# Substitutions in a nanobody designed against a bacterial acyl-CoA-binding protein

The starting design is a 125-residue nanobody (VHH) that sits on a largely helical face of a bacterial acyl-CoA-binding protein. Structures and binding effects alike come from a computer model, not from measurement.

Target sequence: MDIHQQFEQAQEQLNTLTTRPNNDMLLSLYSLFKQASEGDCTGTRPSAFSMAKFAKFTAWEKQAGRSAEECMEEYIDLVKRLVN

Starting binder: QVQLQESGGGLVQAGGSLRLSCAASGRSVSDFANGWFRQAPGKEREFVATIIGSEAITYYTDSVKGRFTISRDNAKNTVYLQMNSLKPDDTAVYYCAADLLFYYPRPPGEKSLYWGQGTQVTVSS

Computed backbone of the complex, before any changes:
């Protein structure tokens, strides 16, 4: 099965959850998605006045250097555990 | 929706300490990026500190770094700001804030950013 198709399917599956994952899980999913889709975090760190944007940027930075495929695999695994 | 209530403000002499508390109700603080802001008379509200995730990643504005410590107790649904070595320039109304990291799923009209009512901190020389 194509990993990109699995990655897209995992994103759709996440929308089926009835219980909101905790923020650590959501930040992990976000950062893996961004690293997989856009690569290493670049640009200017958001103002801390926008705390949510700052948190997301910080989580994405931690994924620097990881390949798209590695991040997709981890994202898929996390979503599978949340759905089951 | 979340409701935030600050406490612990007051009058203190320079060099003193205060601990602010922000009790949350309605929703877990763990759903948010949590932080403290302050506003001195005639000035814009400015960022002080934020705490992110279970690893307790923190960030502080330069003027308070080394003196202030943000922390969070998820069991008590409360965010804290320990303020040490207080200076007159720290005088302000302090607000706790909760910024929803992920709007998931999002009901129409729900806010992403919530504020407490503020607590006055006054540092005299």
């Amino acid at each position: 099965m194509d990993i990109h198709q699995q990655f897209e399917q995992a994103q759709e599956q996440l929308n089926t959850l009835t219980t909101r994952p905790n923020n650590d899980m959501l930040l992990s999913l976000y950062s893996l998605f961004k690293q997989a889709s856009e690569g290493d975090c670049t640009g200017t760190r958001p103002s801390a006045f926008s705390m949510a944007k700052f948190a997301k940027f910080t989580a994405w930075e931690k994924q620097a250097g990881r390949s798209a495929e590695e991040c997709m695999e981890e994202y898929i695994d996390l979503v599978k555990r949340l759905v089951n | 929706q979340v409701q935030l209530q600050e406490s612990g403000g007051g009058l203190v002499q320079a060099g003193g300490s205060l601990r602010l508390s922000c009790a949350a109700s309605g929703r877990s603080v763990s759903d948010f990026a949590n932080g403290w802001f302050r506003q001195a008379p005639g000035k814009e509200r400015e960022f002080v500190a934020t705490i992110i995730g279970s690893e307790a990643i923190t960030y502080y504005t330069d003027s308070v770094k080394g003196r202030f410590t943000i922390s969070r107790d998820n069991a008590k649904n409360t965010v804290y700001l320990q303020m040490n070595s207080l200076k007159p320039d720290d005088t302000a109304v302090y607000y706790c804030a909760a910024d929803l990291l992920f709007y998931y799923p999002r009901p129409p009209g729900e806010k992403s950013l919530y504020w407490g009512q503020g607590t006055q901190v006054t540092v005299s020389s």

Numbering is sequential along each chain and follows no antibody scheme. The binder's CDR1 lies against target R20 and N23, while CDR2 meets target D24, M51, F54 and A55. CDR3 stretches from target L14 to K56, and framework aromatics cover the target loop at A48 and F49. All substitutions are in the binder, and each variant is compared with the parent, the best design up to that point.

1. Adding Y104K to the binder should make binding essentially no different. The CDR3 tyrosine hydrogen-bonds to the backbone of target L14 and rests against target L17, R20 and P21. Lysine bonds to the L17 backbone instead, while binder Y103 takes up contact with R20 and P21, which may compensate for the missing ring. The parent is unchanged.

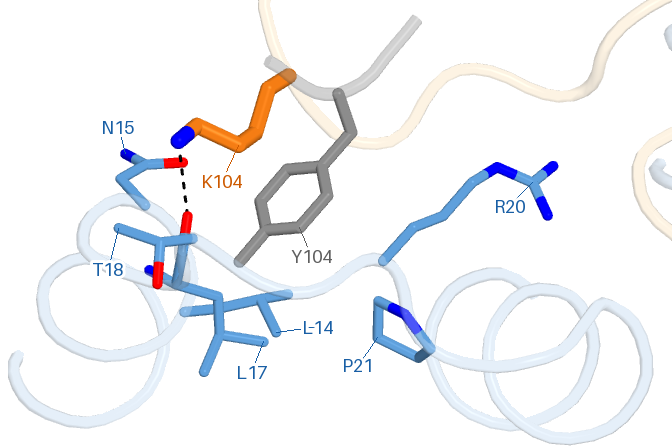
Y104K near target L14, L17, R20 and P21, with the old side chain in gray, the new one in orange and target residues in blue. These views use one predicted model apiece and draw its polar contacts as dashes; the text counts only contacts that most of the models share.

2. G109P is predicted to stabilize the complex with the target. Neither residue makes lasting contact from this CDR3 position. Elsewhere, binder L101 shifts its backbone hydrogen bond from target K56 to R20 and settles against K56, while binder F102 leaves target L26 and L27. Proline restricts the backbone, so it may act through loop shape. This variant becomes the parent.

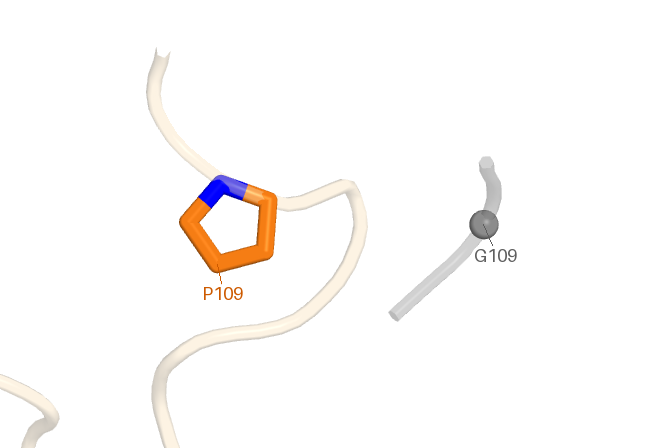
G109P, with the old binder superposed on the new pose and no target residue near enough to draw.

3. For R27P, the prediction is reduced binding. The substitution removes a CDR1 positive charge close to target R20, which would ordinarily help. However, proline makes no lasting contact, and binder D31 and L101 stop packing against target R20 and K56, respectively. A distorted CDR1 could outweigh the relief of repulsion. R27 stays.

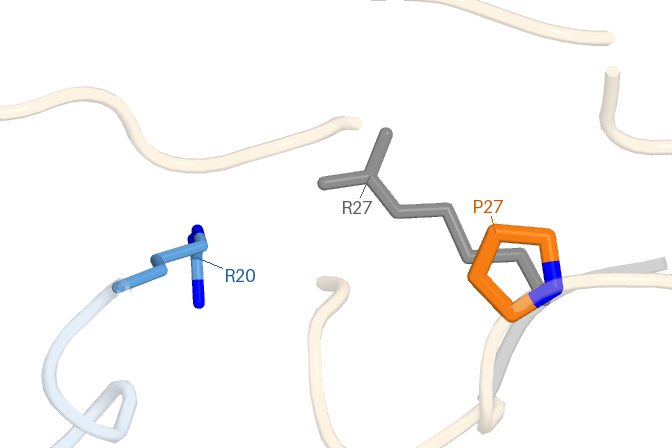
R27P beside target R20.

4. With D31S, the target is expected to find the binder a looser partner. This CDR1 aspartate lies against target R20, forms a salt bridge with it, and makes backbone hydrogen bonds to target R20 and N23. Serine keeps only the backbone bond to R20, and the lost charge pairing is a likely cost. D31 stays.

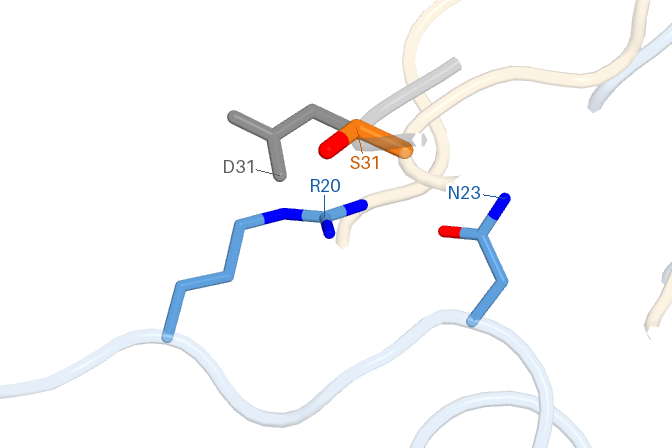
D31S with target R20 and N23.

5. Introducing E55G should leave binding about as tight as before. The CDR2 glutamate only grazes target D24, and glycine has no persistent contact, so the side chain appears to contribute little. The substitution is not kept.

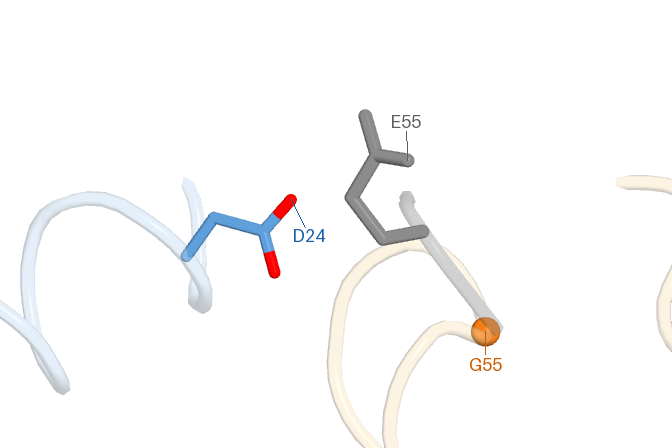
E55G near target D24.

6. S30G+D31P+Y59F is predicted to destabilize the complex severely. In the parent, S30 in CDR1 makes a backbone hydrogen bond to target N23, D31 pairs with target R20, and Y59 in CDR2 lies on target F54 and T58. The variant cannot be placed reliably on the target. Losing D31 plausibly contributes, as variant 4 suggests, but the three effects cannot be separated. None is kept.

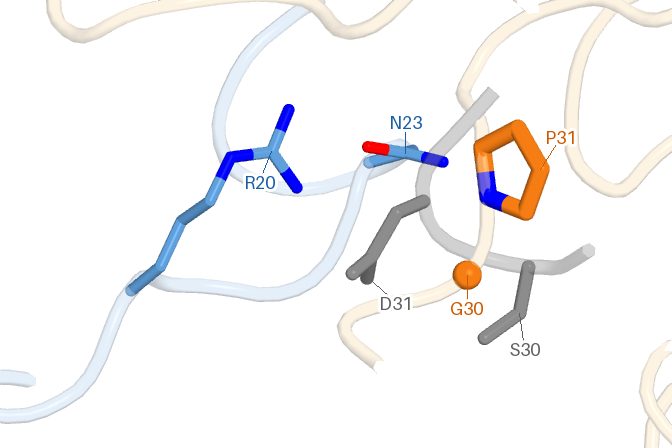
S30G and D31P with target R20 and N23.

7. The predicted effect of I52A on binding is negligible. The CDR2 isoleucine touches target N23, L27 and A55, whereas alanine only brushes A55. Those isoleucine contacts therefore seem to be worth little. The parent stands.

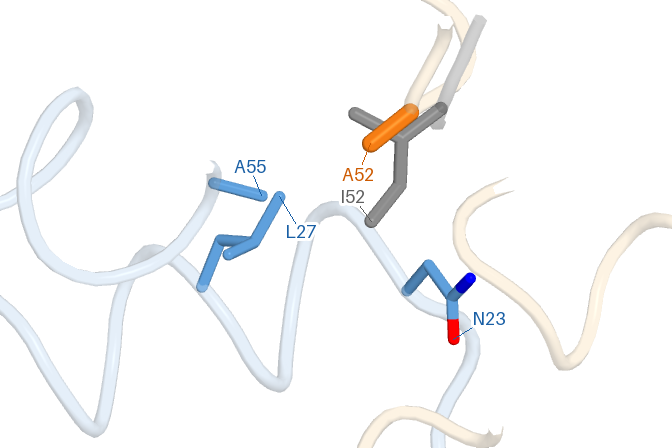
I52A with target N23, L27 and A55.

8. Built with D31F, the binder should be a looser partner for the target. Phenylalanine preserves the packing and backbone hydrogen bond with target R20, but loses the salt bridge and the backbone bond to target N23. Serine lost the same two interactions, suggesting that bulk cannot replace the carboxylate. D31 again stays.

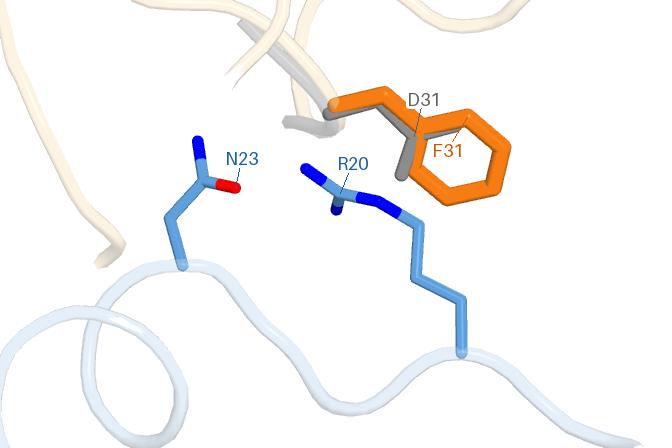
D31F with target R20 and N23.

9. Adding R106K is expected to make little difference to binding. The CDR3 arginine hydrogen-bonds to the backbone of target L17, while lysine rests on target N15, and binder L101 loses its packing against target K56. Either long, basic side chain seems acceptable here. R106 is retained.

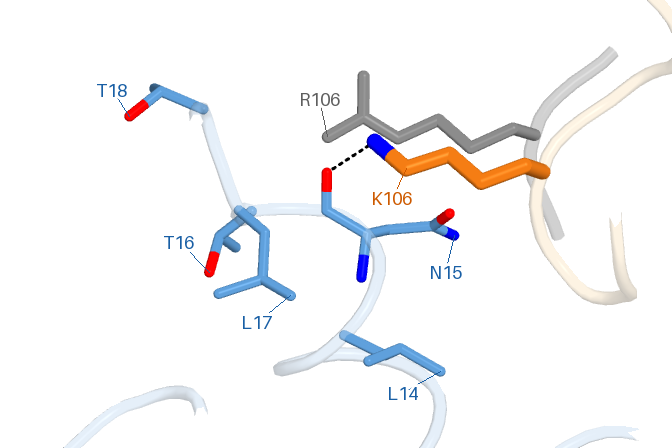
R106K beside target L14 through T18.

10. F32S strongly destabilizes the modelled complex. This CDR1 phenylalanine engages target N23 through a backbone hydrogen bond, which serine could also make, yet the variant has no dependable placement. The contacts do not explain so large a loss, although the ring may support CDR1 from within the binder. F32 stays.

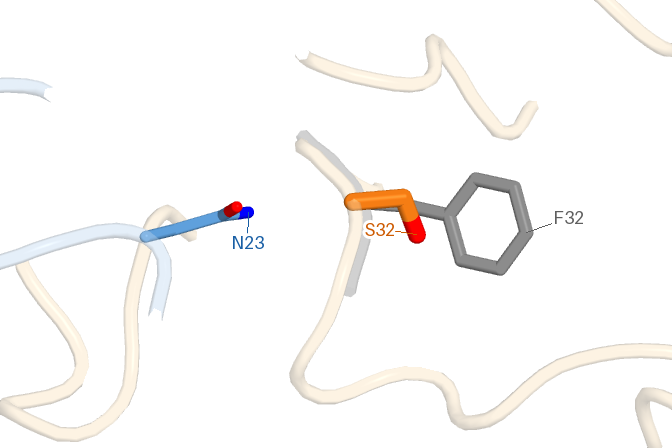
F32S near target N23.

11. For I52W, the prediction is enhanced binding. Tryptophan gives up the isoleucine's contacts with target N23 and L27 and spreads across target F54, A55 and T58. The pose shifts: binder L101 and F102 gain backbone hydrogen bonds to target K56 and R20, respectively, while binder D31 and F32 lose theirs to R20 and N23. Since alanine matched isoleucine, the gain plausibly comes from a broad ring covering helix surface that neither reaches. This variant becomes the parent.

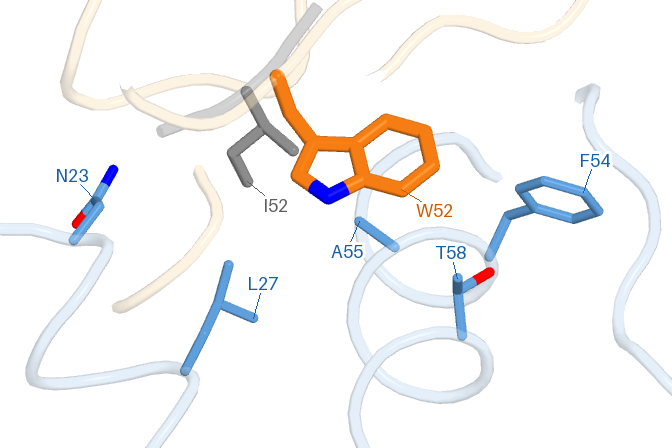
I52W with target N23, L27, F54, A55 and T58.

12. If D99M is introduced, the target should find the binder a looser partner. The CDR3 aspartate hydrogen-bonds to the backbone of target M51 and A52, near the start of a helix, where exposed amide groups suit a carboxylate. Methionine lies against target S50, M51 and A52 but cannot replace those bonds, and binder W115 loses contact with target F49. D99 stays.

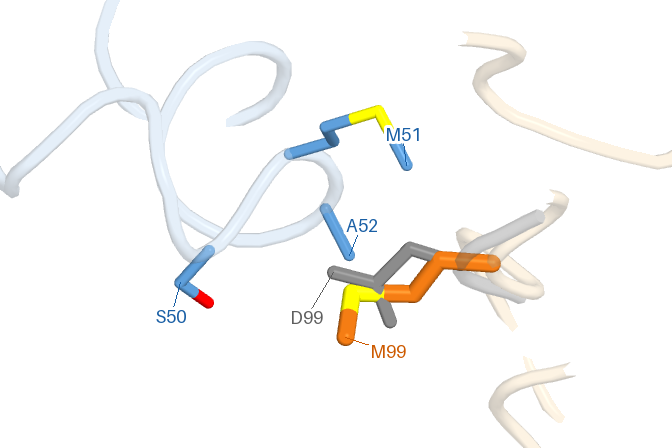
D99M with target S50, M51 and A52.

13. Adding D99L should make binding much weaker. Leucine likewise cannot bond to the backbone of target M51 and A52, and no trustworthy arrangement of the complex emerges. Both replacements point to a need for polar anchoring, and leucine's branched shape may fit less easily than flexible methionine. D99 is retained.

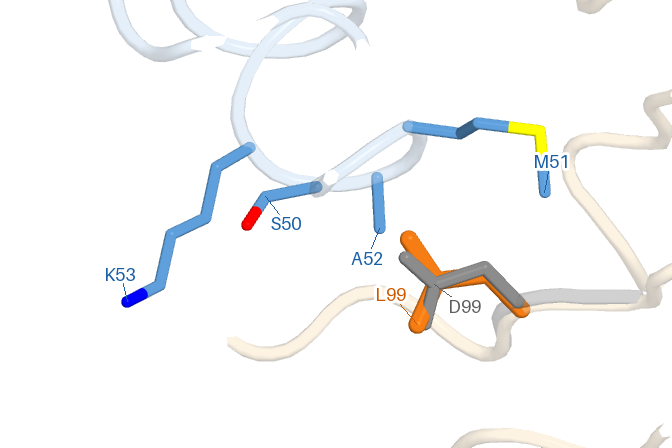
D99L near target S50 through K53, with the variant superposed on the earlier design's pose.

14. P109G leaves the predicted stability of the complex essentially unchanged. This reverses variant 2, and again neither residue holds a contact with the target. Proline's earlier advantage is not evident with binder W52 present, so it may depend on context. P109 remains in the parent.

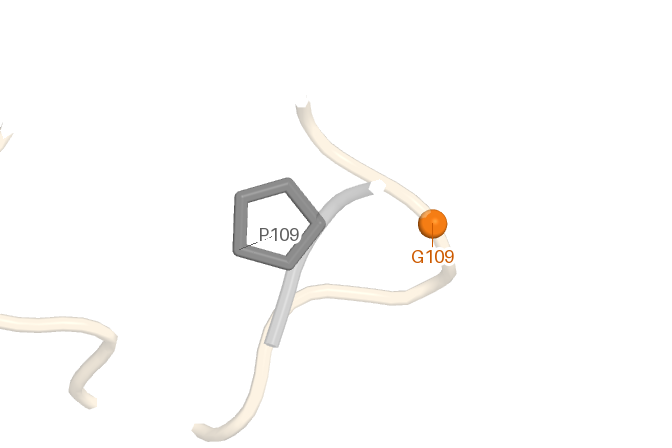
P109G, with no target residue near enough to draw.

15. The computed effect of Y103L is enhanced binding. The CDR3 tyrosine has no lasting contact in the parent, whereas leucine nestles against target L14 and L26. Binder D31 and F32 recover their backbone hydrogen bonds to target R20 and N23, while binder L101 and F102 lose those gained in variant 11. A compact nonpolar side chain appears to suit this pair of target leucines. This variant becomes the parent.

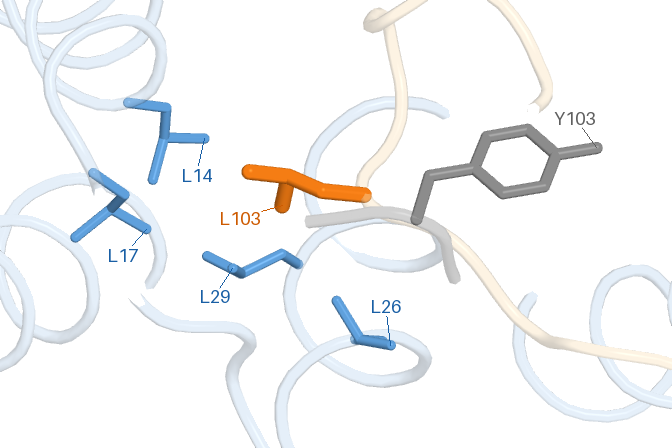
Y103L with target L14, L17, L26 and L29, the old binder superposed on the new pose.

16. With A33V+L100N+F102V, the target is expected to find the binder a tighter partner. In CDR1, V33 rests on target M51 as alanine did. In CDR3, N100 only skims target R20 and A52, like the leucine before it, and V102 keeps a marginal contact with target L26 but not K56. Binder D31 stops packing on R20, and binder R106 loses its bond to the target L17 backbone. These changes do not explain the gain, and no single substitution can be credited. All three enter the parent.

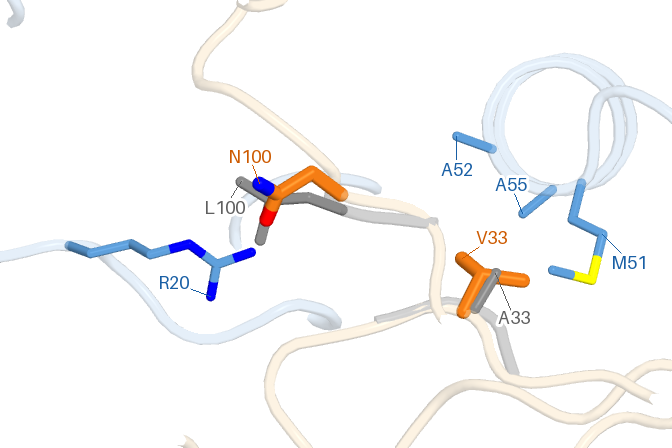
A33V and L100N with target R20, M51, A52 and A55.

17. Adding N34Y+Y59R+L101R should make binding far weaker. In the parent, N34 in CDR1 hardly meets target M51, Y59 lies on target A48 and F54, and L101 in CDR3 fits among target N23, L27, A52 and K56. The variant's position on the target is uncertain. Arginine at 101 would bring positive charge near target R20 and K56, a possible cause, but the other substitutions could also be responsible. None is kept.

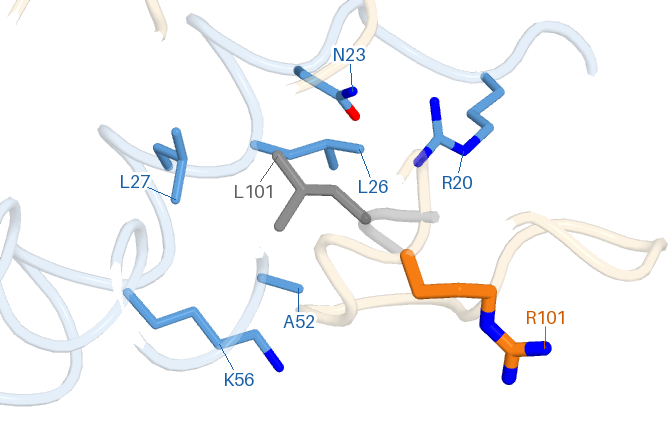
L101R with target R20, N23, L26, L27, A52 and K56.

18. S30R is predicted to leave the complex about as stable as before. Both residues hydrogen-bond to target N23 through the CDR1 backbone, which probably explains why the side chain matters little. The parent keeps S30.

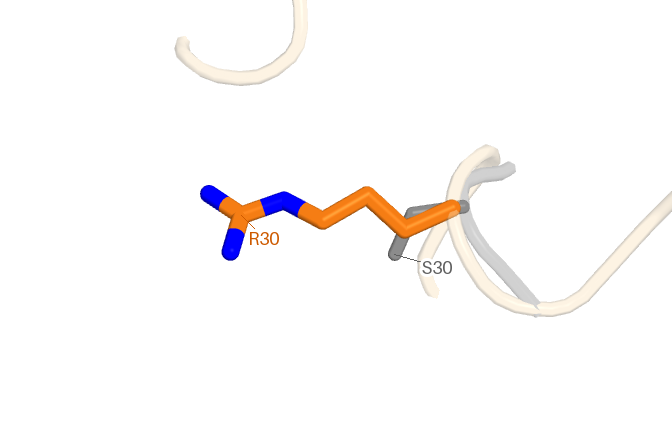
S30R, with no target residue drawn.

19. For W52N, the prediction is reduced binding. Asparagine gives up the tryptophan's coverage of target F54, A55 and T58 and only grazes target L27 and A55. Binder R106 regains its bond to the target L17 backbone, apparently without making up the loss. This supports the value of a large ring here, and W52 stays.

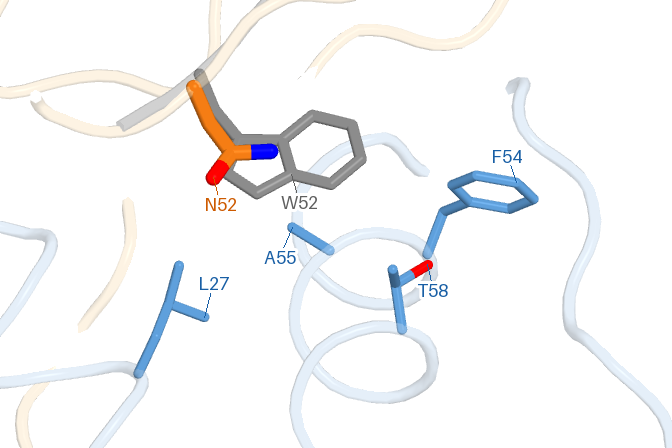
W52N with target L27, F54, A55 and T58.

The best design overall is variant 16, which carries A33V+I52W+L100N+F102V+Y103L+G109P. It is predicted to bind far better than the starting design, and its interface is modelled with confidence.

Final binder: QVQLQESGGGLVQAGGSLRLSCAASGRSVSDFVNGWFRQAPGKEREFVATIWGSEAITYYTDSVKGRFTISRDNAKNTVYLQMNSLKPDDTAVYYCAADNLVLYPRPPPEKSLYWGQGTQVTVSS

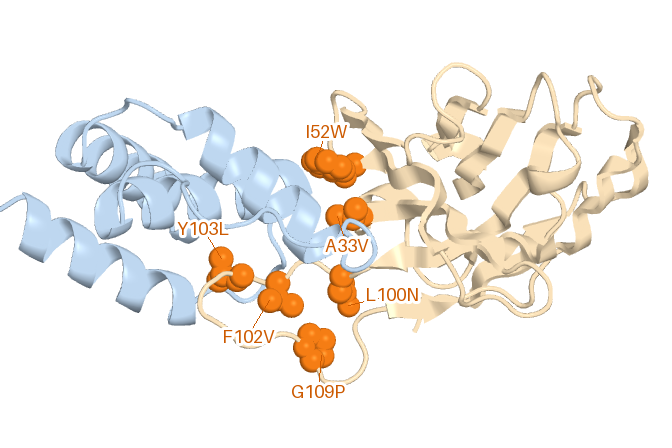
The whole final complex, with the target in pale blue, the binder in pale orange and side chains that differ from the start as orange spheres.

Against this target, the predictions favor two acidic anchors in the binder: D31, paired with target R20, and D99, bonded to the backbone of target M51 and A52. They also favor a large aromatic at binder position 52, over target F54, A55 and T58, and a leucine at 103, against target L14 and L26.

Other nonpolar contacts complete the modelled interface, though their individual contributions are not isolated. Binder F37, F47, Y59 and W115 together cover target A48, F49, M51 and F54. Binder L101 sits between target L27 and A52, and binder Y104 now lies on target Y30, F33 and K34. The substitutions tried at binder positions 55, 104 and 106, and arginine at 30, are tolerated in their respective parents, while proline at 109 helps in only one of two contexts.

The predictions argue against replacing either anchoring aspartate with an uncharged residue, exchanging binder W52 or F32 for a small polar one, or placing proline at 27. The combinations S30G+D31P+Y59F and N34Y+Y59R+L101R are also strongly disfavored, although the responsible substitutions remain unresolved.